# Minibinder variants against a Nocardia DUF222 protein

The target is a DUF222 domain-containing protein from Nocardia.

Target sequence: MEQARVAAERSLRVALEVLDRRRAVSQLDALADSSTVAAVRTLVRADLVPSRELGAAVLAVVHIVMVDERSAEICARYLRGSRRLALAARIERCGPRGWRLTALRIS

Starting binder sequence: DLEELVENVNEDDEEQLKKVLKYAAKIARRIFRGQRRAKRAIRRGRRRRARRYARRIRRIKRKVRRVVRKLKGKGKDLVRMMFEDLLEL

Backbone model:
Amino acid sequence: MEQARVAAERSLRVALEVLDRRRAVSQLDALADSSTVAAVRTLVRADLVPSRELGAAVLAVVHIVMVDERSAEICARYLRGSRRLALAARIERCGPRGWRLTALRIS
Amino acid sequence: DLEELVENVNEDDEEQLKKVLKYAAKIARRIFRGQRRAKRAIRRGRRRRARRYARRIRRIKRKVRRVVRKLKGKGKDLVRMMFEDLLEL
């Protein structure tokens, strides 16, 4: 659990910064699987990230539920200005390389 | 049961949210297990067995979809997003 939480919080912070165009999408390559990186790239390129005008996304409370030793489901709050928003994600342990995001949904 | 649990959850109450999330984890585990078994069956040429596992997964997802519909417009975004993610497995 603790290693998954640390990885999840790091990966989600980077993902939110990428969605805000404060980081390059390529910085997710080590933190997410290819389908998740592609989904994030599409959102950024198509300008489909919700509520960006409200301010930079700041990760808040993160709830993690272990499915087994190698995967966890995540739901979290993040803030843009005074607006409380939600995300869901999945993180999986991929061999010796550690944990990677394998799904991300934002609202 | 699950529908009653999610209908009454206060997402700001960590204990209530934990109960719902543990249930979501059980559902996720069933889907992962079924997917793994279906893939193994396909590798072994066992199409009827693979279809049986796929039907089980579809049944589980139908239940999840009902839950997601009940949460629509109820201000329970964390729980709704979690269960929506299960549909994408």

Structures and binding outcomes alike are computed predictions, untested by experiment.

## Trial 1: L21->I/A25->I

In binder helix 2, L21 lies against target H63, V65 and C75, and A25 touches V65. With both swaps in place, predicted binding falls sharply from the start. No reliable pose emerges. Beta-branched isoleucines may fit poorly against the target's strand, though neither swap can be singled out.

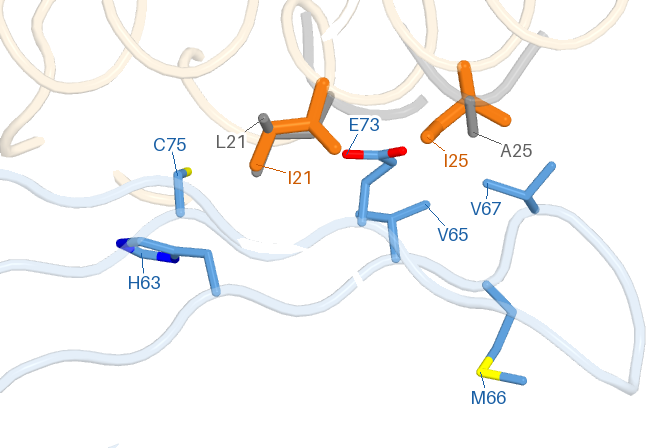
L21->I/A25->I near target H63, V65 and C75, with old side chains gray, new ones orange and target residues blue. Throughout, dashed lines are the polar contacts of just the one model drawn; the description keeps to bonds found in a majority of the models.

## Trial 2: L21->H/A28->N

Binder L21 touches target H63, V65 and C75, while A28, further along helix 2, meets V67 and E73. In the model, the pair helps binding, and this variant becomes the current lead. H21 contacts target H63, I64, V65, E73 and I74 and hydrogen-bonds to the E73 backbone, while N28 also hydrogen-bonds to E73. These bonds may outweigh contacts lost at binder M82 and D85, but each swap's share is unknown.

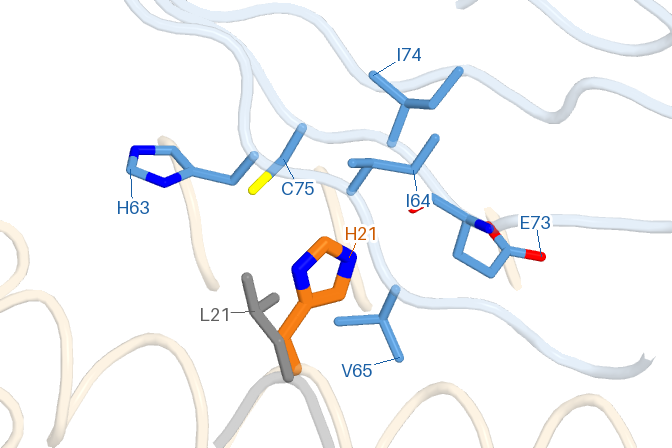
L21->H among target H63, I64, V65, E73, I74 and C75.

## Trial 3: M81->E

M81, in binder helix 4, rests on target A86, L87, R105, I106 and S107. If this swap is made, the current lead is predicted to be by far the better binder. The variant has no dependable pose, probably because burying a charge on this partly hydrophobic patch is costly.

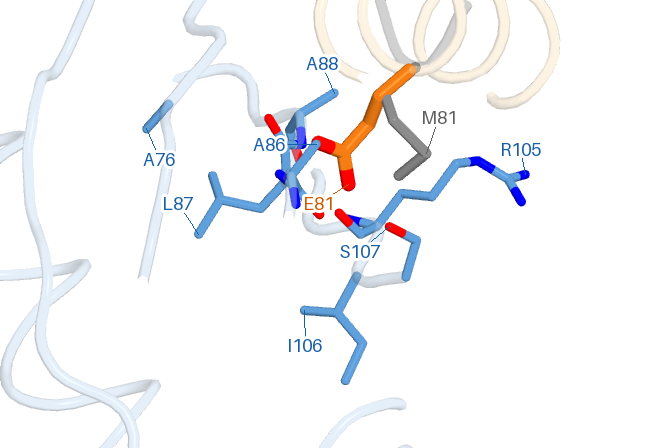
M81->E laid onto the earlier pose, near target A86, L87 and I106.

## Trial 4: H21->K/L78->I

Binder H21 bonds to the target's E73 backbone, and L78 in helix 4 covers target C75, A76 and R77. With these swaps, predicted binding drops steeply. The pose becomes uncertain, which could reflect the lost ring, the altered branching at 78, or both.

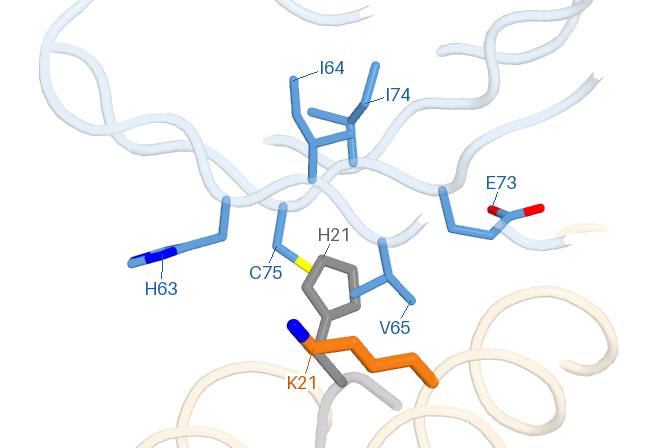
H21->K near target H63, V65 and E73.

## Trial 5: E11->R/E84->D

Binder loop residue E11 forms a salt bridge with target R77, and E84 in helix 4 leans on target R105. The pair badly hurts computed binding. No convincing pose remains. R11 may repel target R77, although the shorter D84 could also contribute.

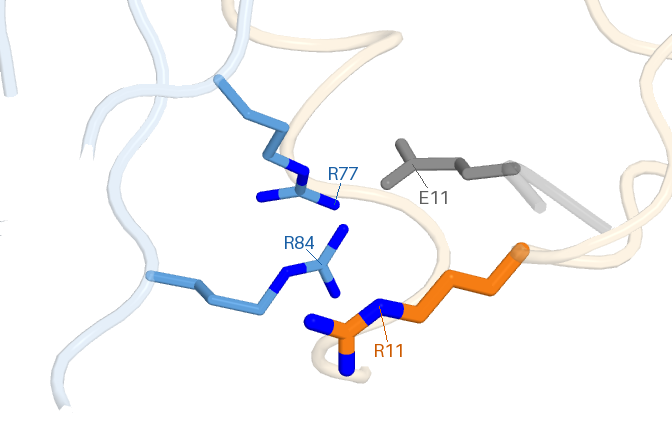
E11->R laid onto the earlier pose, near target R77 and R84.

## Trial 6: L78->N/M81->F

Binder L78 covers target C75 through R77, and M81 occupies the patch around target L87 and I106. Against this variant, the current lead is expected to bind much better. The binder adopts another pose, with F81 on target R41 and N78 making no lasting contact. Added polarity at 78 or bulk at 81 may disrupt the original packing.

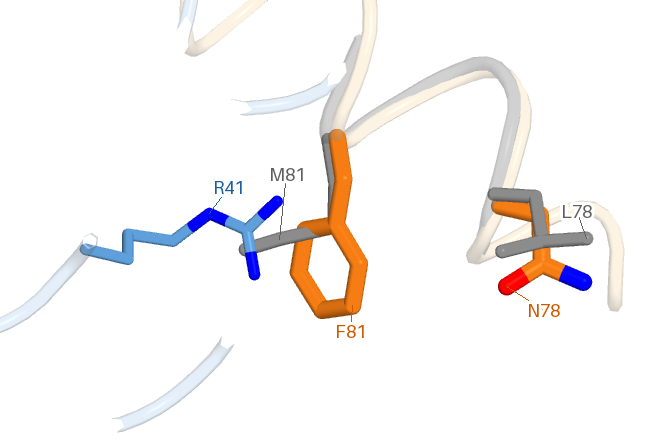
L78->N/M81->F with target R41, the old binder laid onto the new pose.

## Trial 7: R29->V

R29, in binder helix 2, lies against target V67 and hydrogen-bonds to its backbone. With valine in place, predicted binding falls. V29 only grazes V67, while binder N28 and L89 lose their packing against target E73 and R90, respectively. Valine's short reach and lack of a side-chain donor are likely causes.

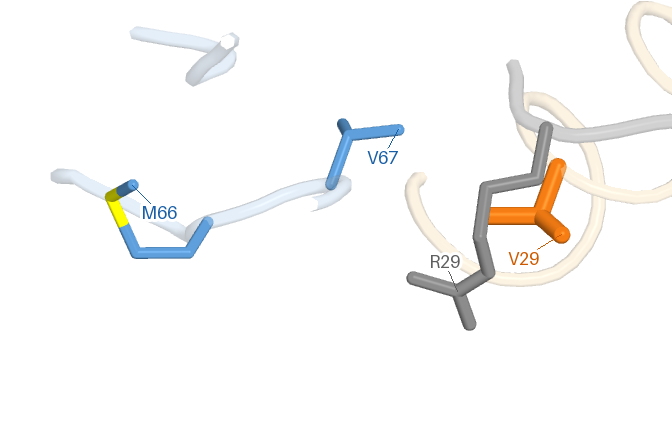
R29->V beside target M66 and V67.

## Trial 8: D12->A

Binder loop residue D12 makes a salt bridge with target R84. As modelled, the swap hurts binding severely. The binder cannot be placed with confidence, suggesting that this charge pair helps anchor it.

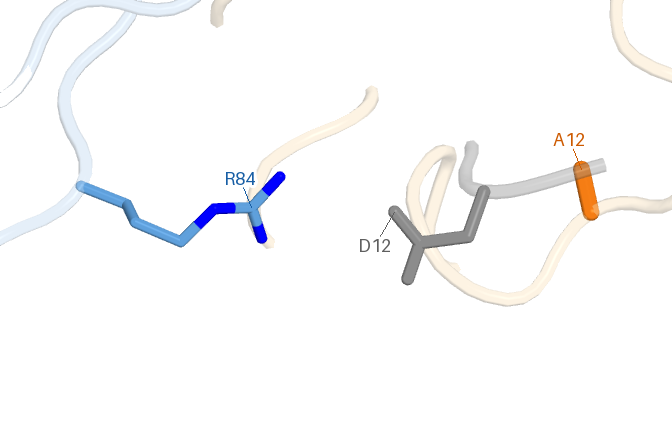
D12->A laid onto the earlier pose, beside target R84.

## Trial 9: A25->I/L78->A

Binder A25 touches target V65, and L78 spans target C75 through R77. If both are swapped, the current lead is by far the stronger predicted binder. No clear pose results. Crowding at 25, a cavity at 78, or both could be responsible.

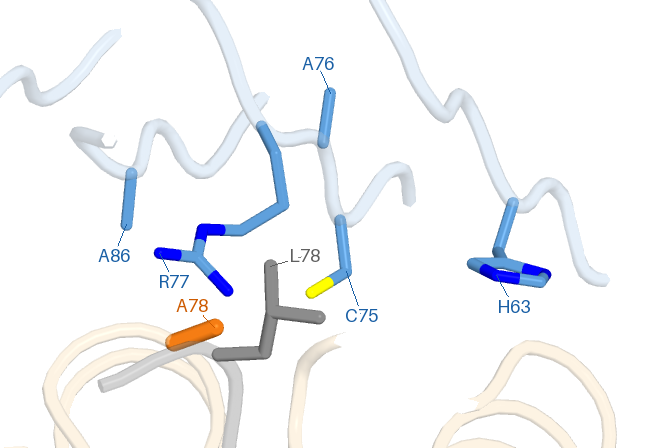
L78->A near target C75, A76, R77 and A86.

## Trial 10: E88->D

E88, in binder helix 4, rests against target R105 and forms a salt bridge with it. With aspartate in place, predicted binding stays about level, and the swap is not kept. D88 retains the bridge, which may matter more than the packing lost here and between binder N28 and target E73.

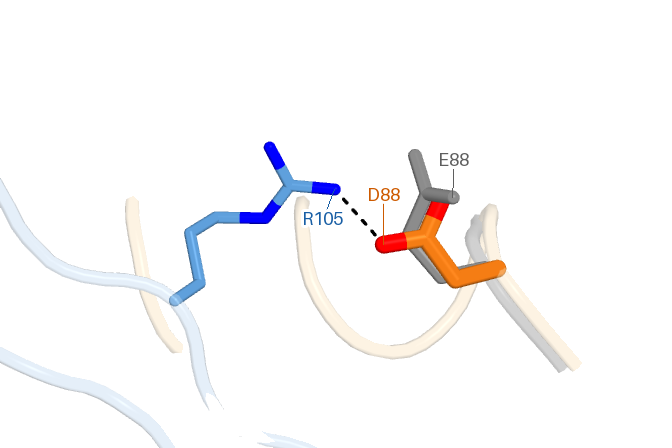
E88->D beside target R105.

## Trial 11: H21->K

Binder H21 lies across the target strands bearing V65 and E73, bonding to the E73 backbone. Evaluated alone, lysine greatly hurts predicted binding. The pose is again unreliable, so this swap suffices to explain trial 4 and leaves the effect of L78->I unknown. A flexible, charged chain probably cannot reproduce the ring's fit.

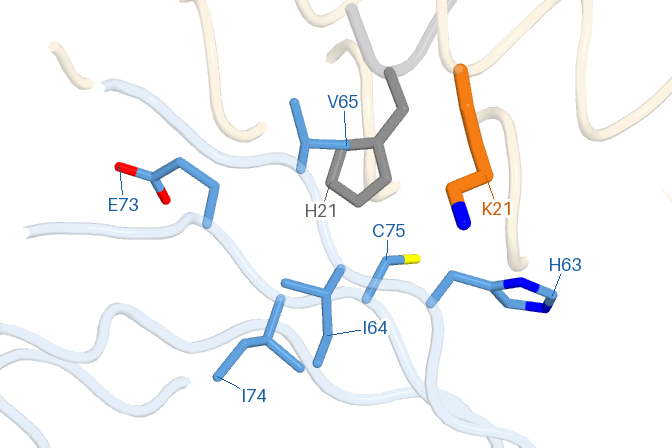
H21->K among target H63, I64, V65, E73, I74 and C75.

## Trial 12: M81->L

Binder M81 contacts target A86, L87, R105, I106 and S107. The leucine variant is predicted to outperform the current lead, and takes its place. L81 keeps the same partners, and binder L78 gains contact with target A86. Leucine may fill the patch with less flexibility to lose on binding.

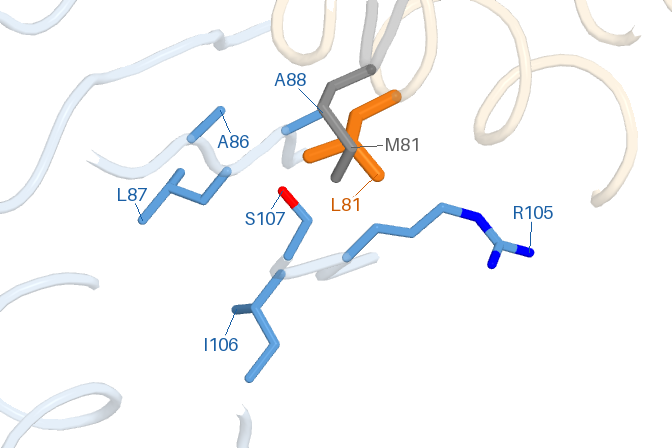
M81->L among target A86, L87, R105, I106 and S107.

## Trial 13: D12->Q

Binder D12 pairs its charge with target R84. With glutamine there, modelled binding declines. Q12 merely brushes R84. Together with the alanine result, this suggests that the position needs a negative charge and that polarity alone falls short.

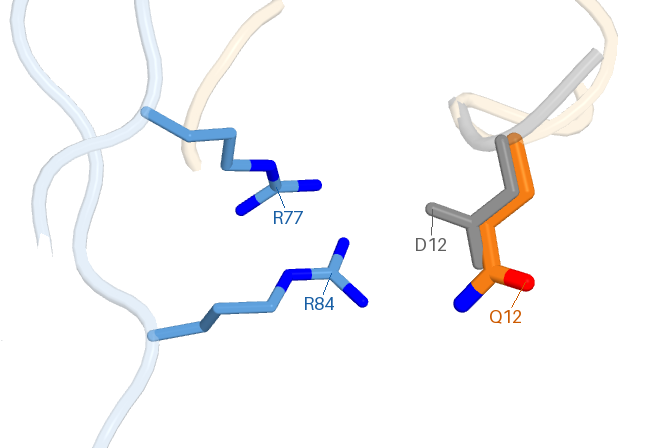
D12->Q near target R77 and R84.

## Trial 14: D85->Y/E88->Y

D85, in binder helix 4, bridges to target R90 but sits near the like-charged target E73. Binder E88 bridges to target R105. The two tyrosines hurt computed binding. Y85 hydrogen-bonds to target E73 and contacts A88, A89, A103 and R105, while Y88 leans on R105. Despite these and other new contacts, both salt bridges disappear and binder L78 loses target R77 and A86, which may explain the decline.

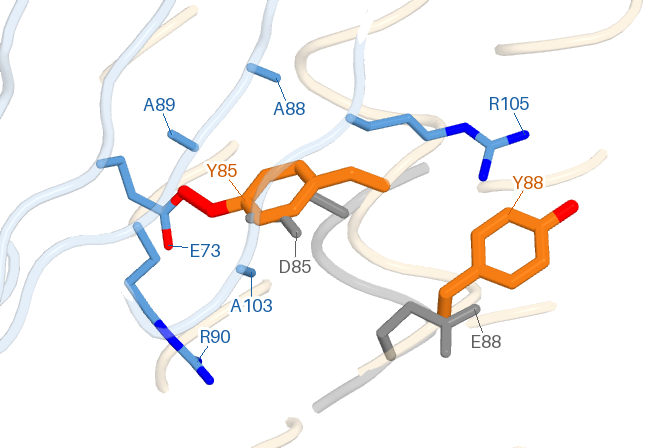
D85->Y/E88->Y near target E73, A88, R90 and R105.

## Trial 15: R80->Q

R80, in binder helix 4, only skims target S107. If it becomes glutamine, the current lead remains the better predicted binder. Q80 has no persistent partner, and distant contacts shift: some form, but binder D12 loses its bridge to target R84 and H21 its bond to target E73. The local contacts do not explain these changes.

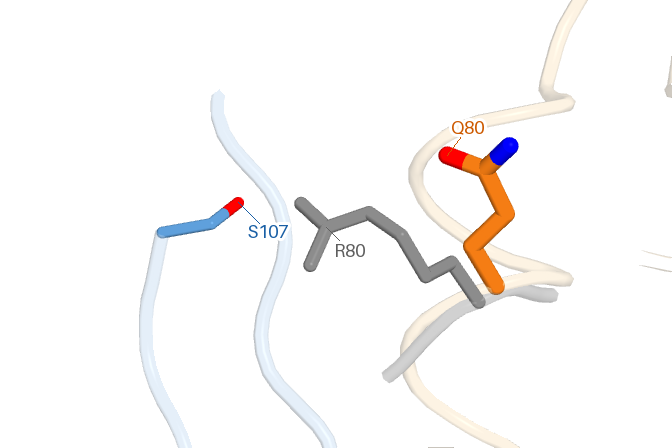
R80->Q near target S107.

## Trial 16: D85->N

Binder D85 holds target R90 through a salt bridge and a backbone hydrogen bond, close to target E73. With asparagine in place, predicted binding rises, and the variant becomes the current lead. N85 gives up the bridge but keeps the backbone bond, hydrogen-bonds to the target's A88 backbone and touches R105. Binder L17 also gains target C75. The new bond and relief of repulsion from E73 probably outweigh the lost bridge.

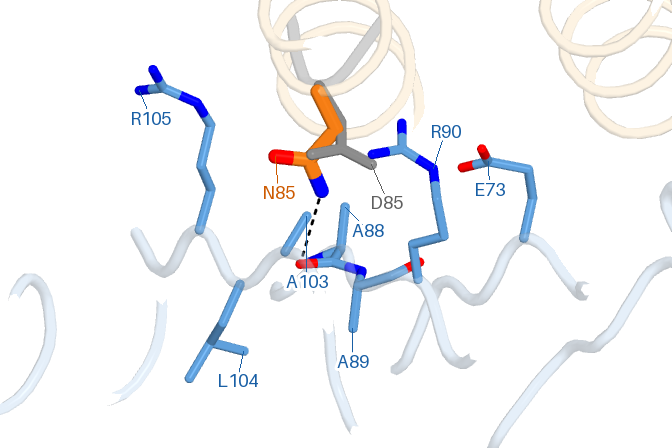
D85->N among target E73, A88, R90 and R105.

## Trial 17: L81->Q

Binder L81 sits on target A86, L87 and R105 through S107. In the prediction, glutamine hurts binding heavily. The pose changes, with Q81 bonding to the target's A86 backbone and touching S107. As with glutamate, a polar tip seems ill suited to the original patch.

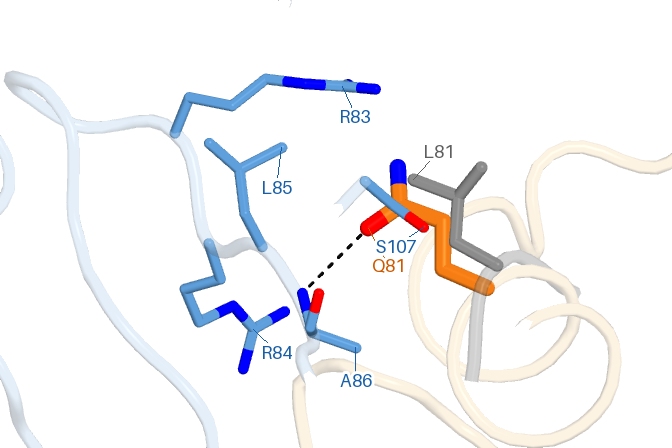
L81->Q near target R84, A86 and S107, the old binder laid onto the new pose.

## Final design

The best design overall carries L21->H/A28->N/M81->L/D85->N. It is predicted to bind far better than the start, with a confidently modelled interface.

Final sequence: DLEELVENVNEDDEEQLKKVHKYAAKINRRIFRGQRRAKRAIRRGRRRRARRYARRIRRIKRKVRRVVRKLKGKGKDLVRLMFENLLEL

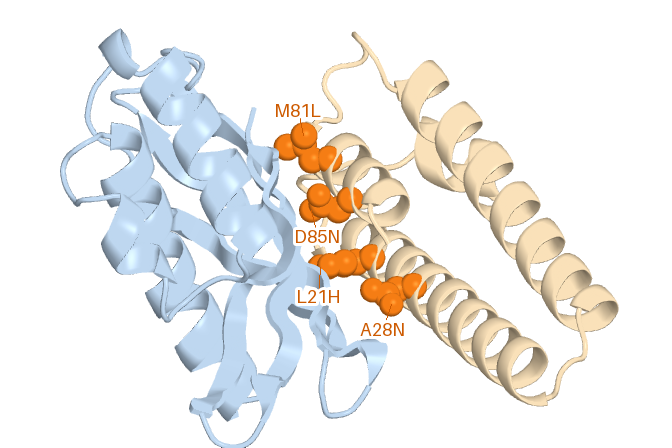
The final complex, with the target pale blue, the binder pale orange and side chains changed from the start as orange spheres.

## What the target wants from a binder

The predictions favor two helices laid against the target's strands, supported by acidic residues facing its arginines. On binder helix 2, they favor H21 and N28, tested as a pair, for hydrogen bonds to target E73, and a long donor at 29 to reach the target's V67 backbone. On helix 4, they favor leucine at 81, near target L87 and I106, and neutral asparagine at 85. Small A25 and hydrophobic L78 look worth keeping, although both were changed only alongside other swaps.

Among the binder's acids, D12 has the clearest support, opposite target R84. E11 pairs with target R77, and either acid at 88 serves target R105.

The predictions argue against lysine at 21, valine at 29, polar or charged residues at 81, a neutral residue at 12, and tyrosines at both 85 and 88. They also prefer arginine to glutamine at 80, even though it scarcely meets the target.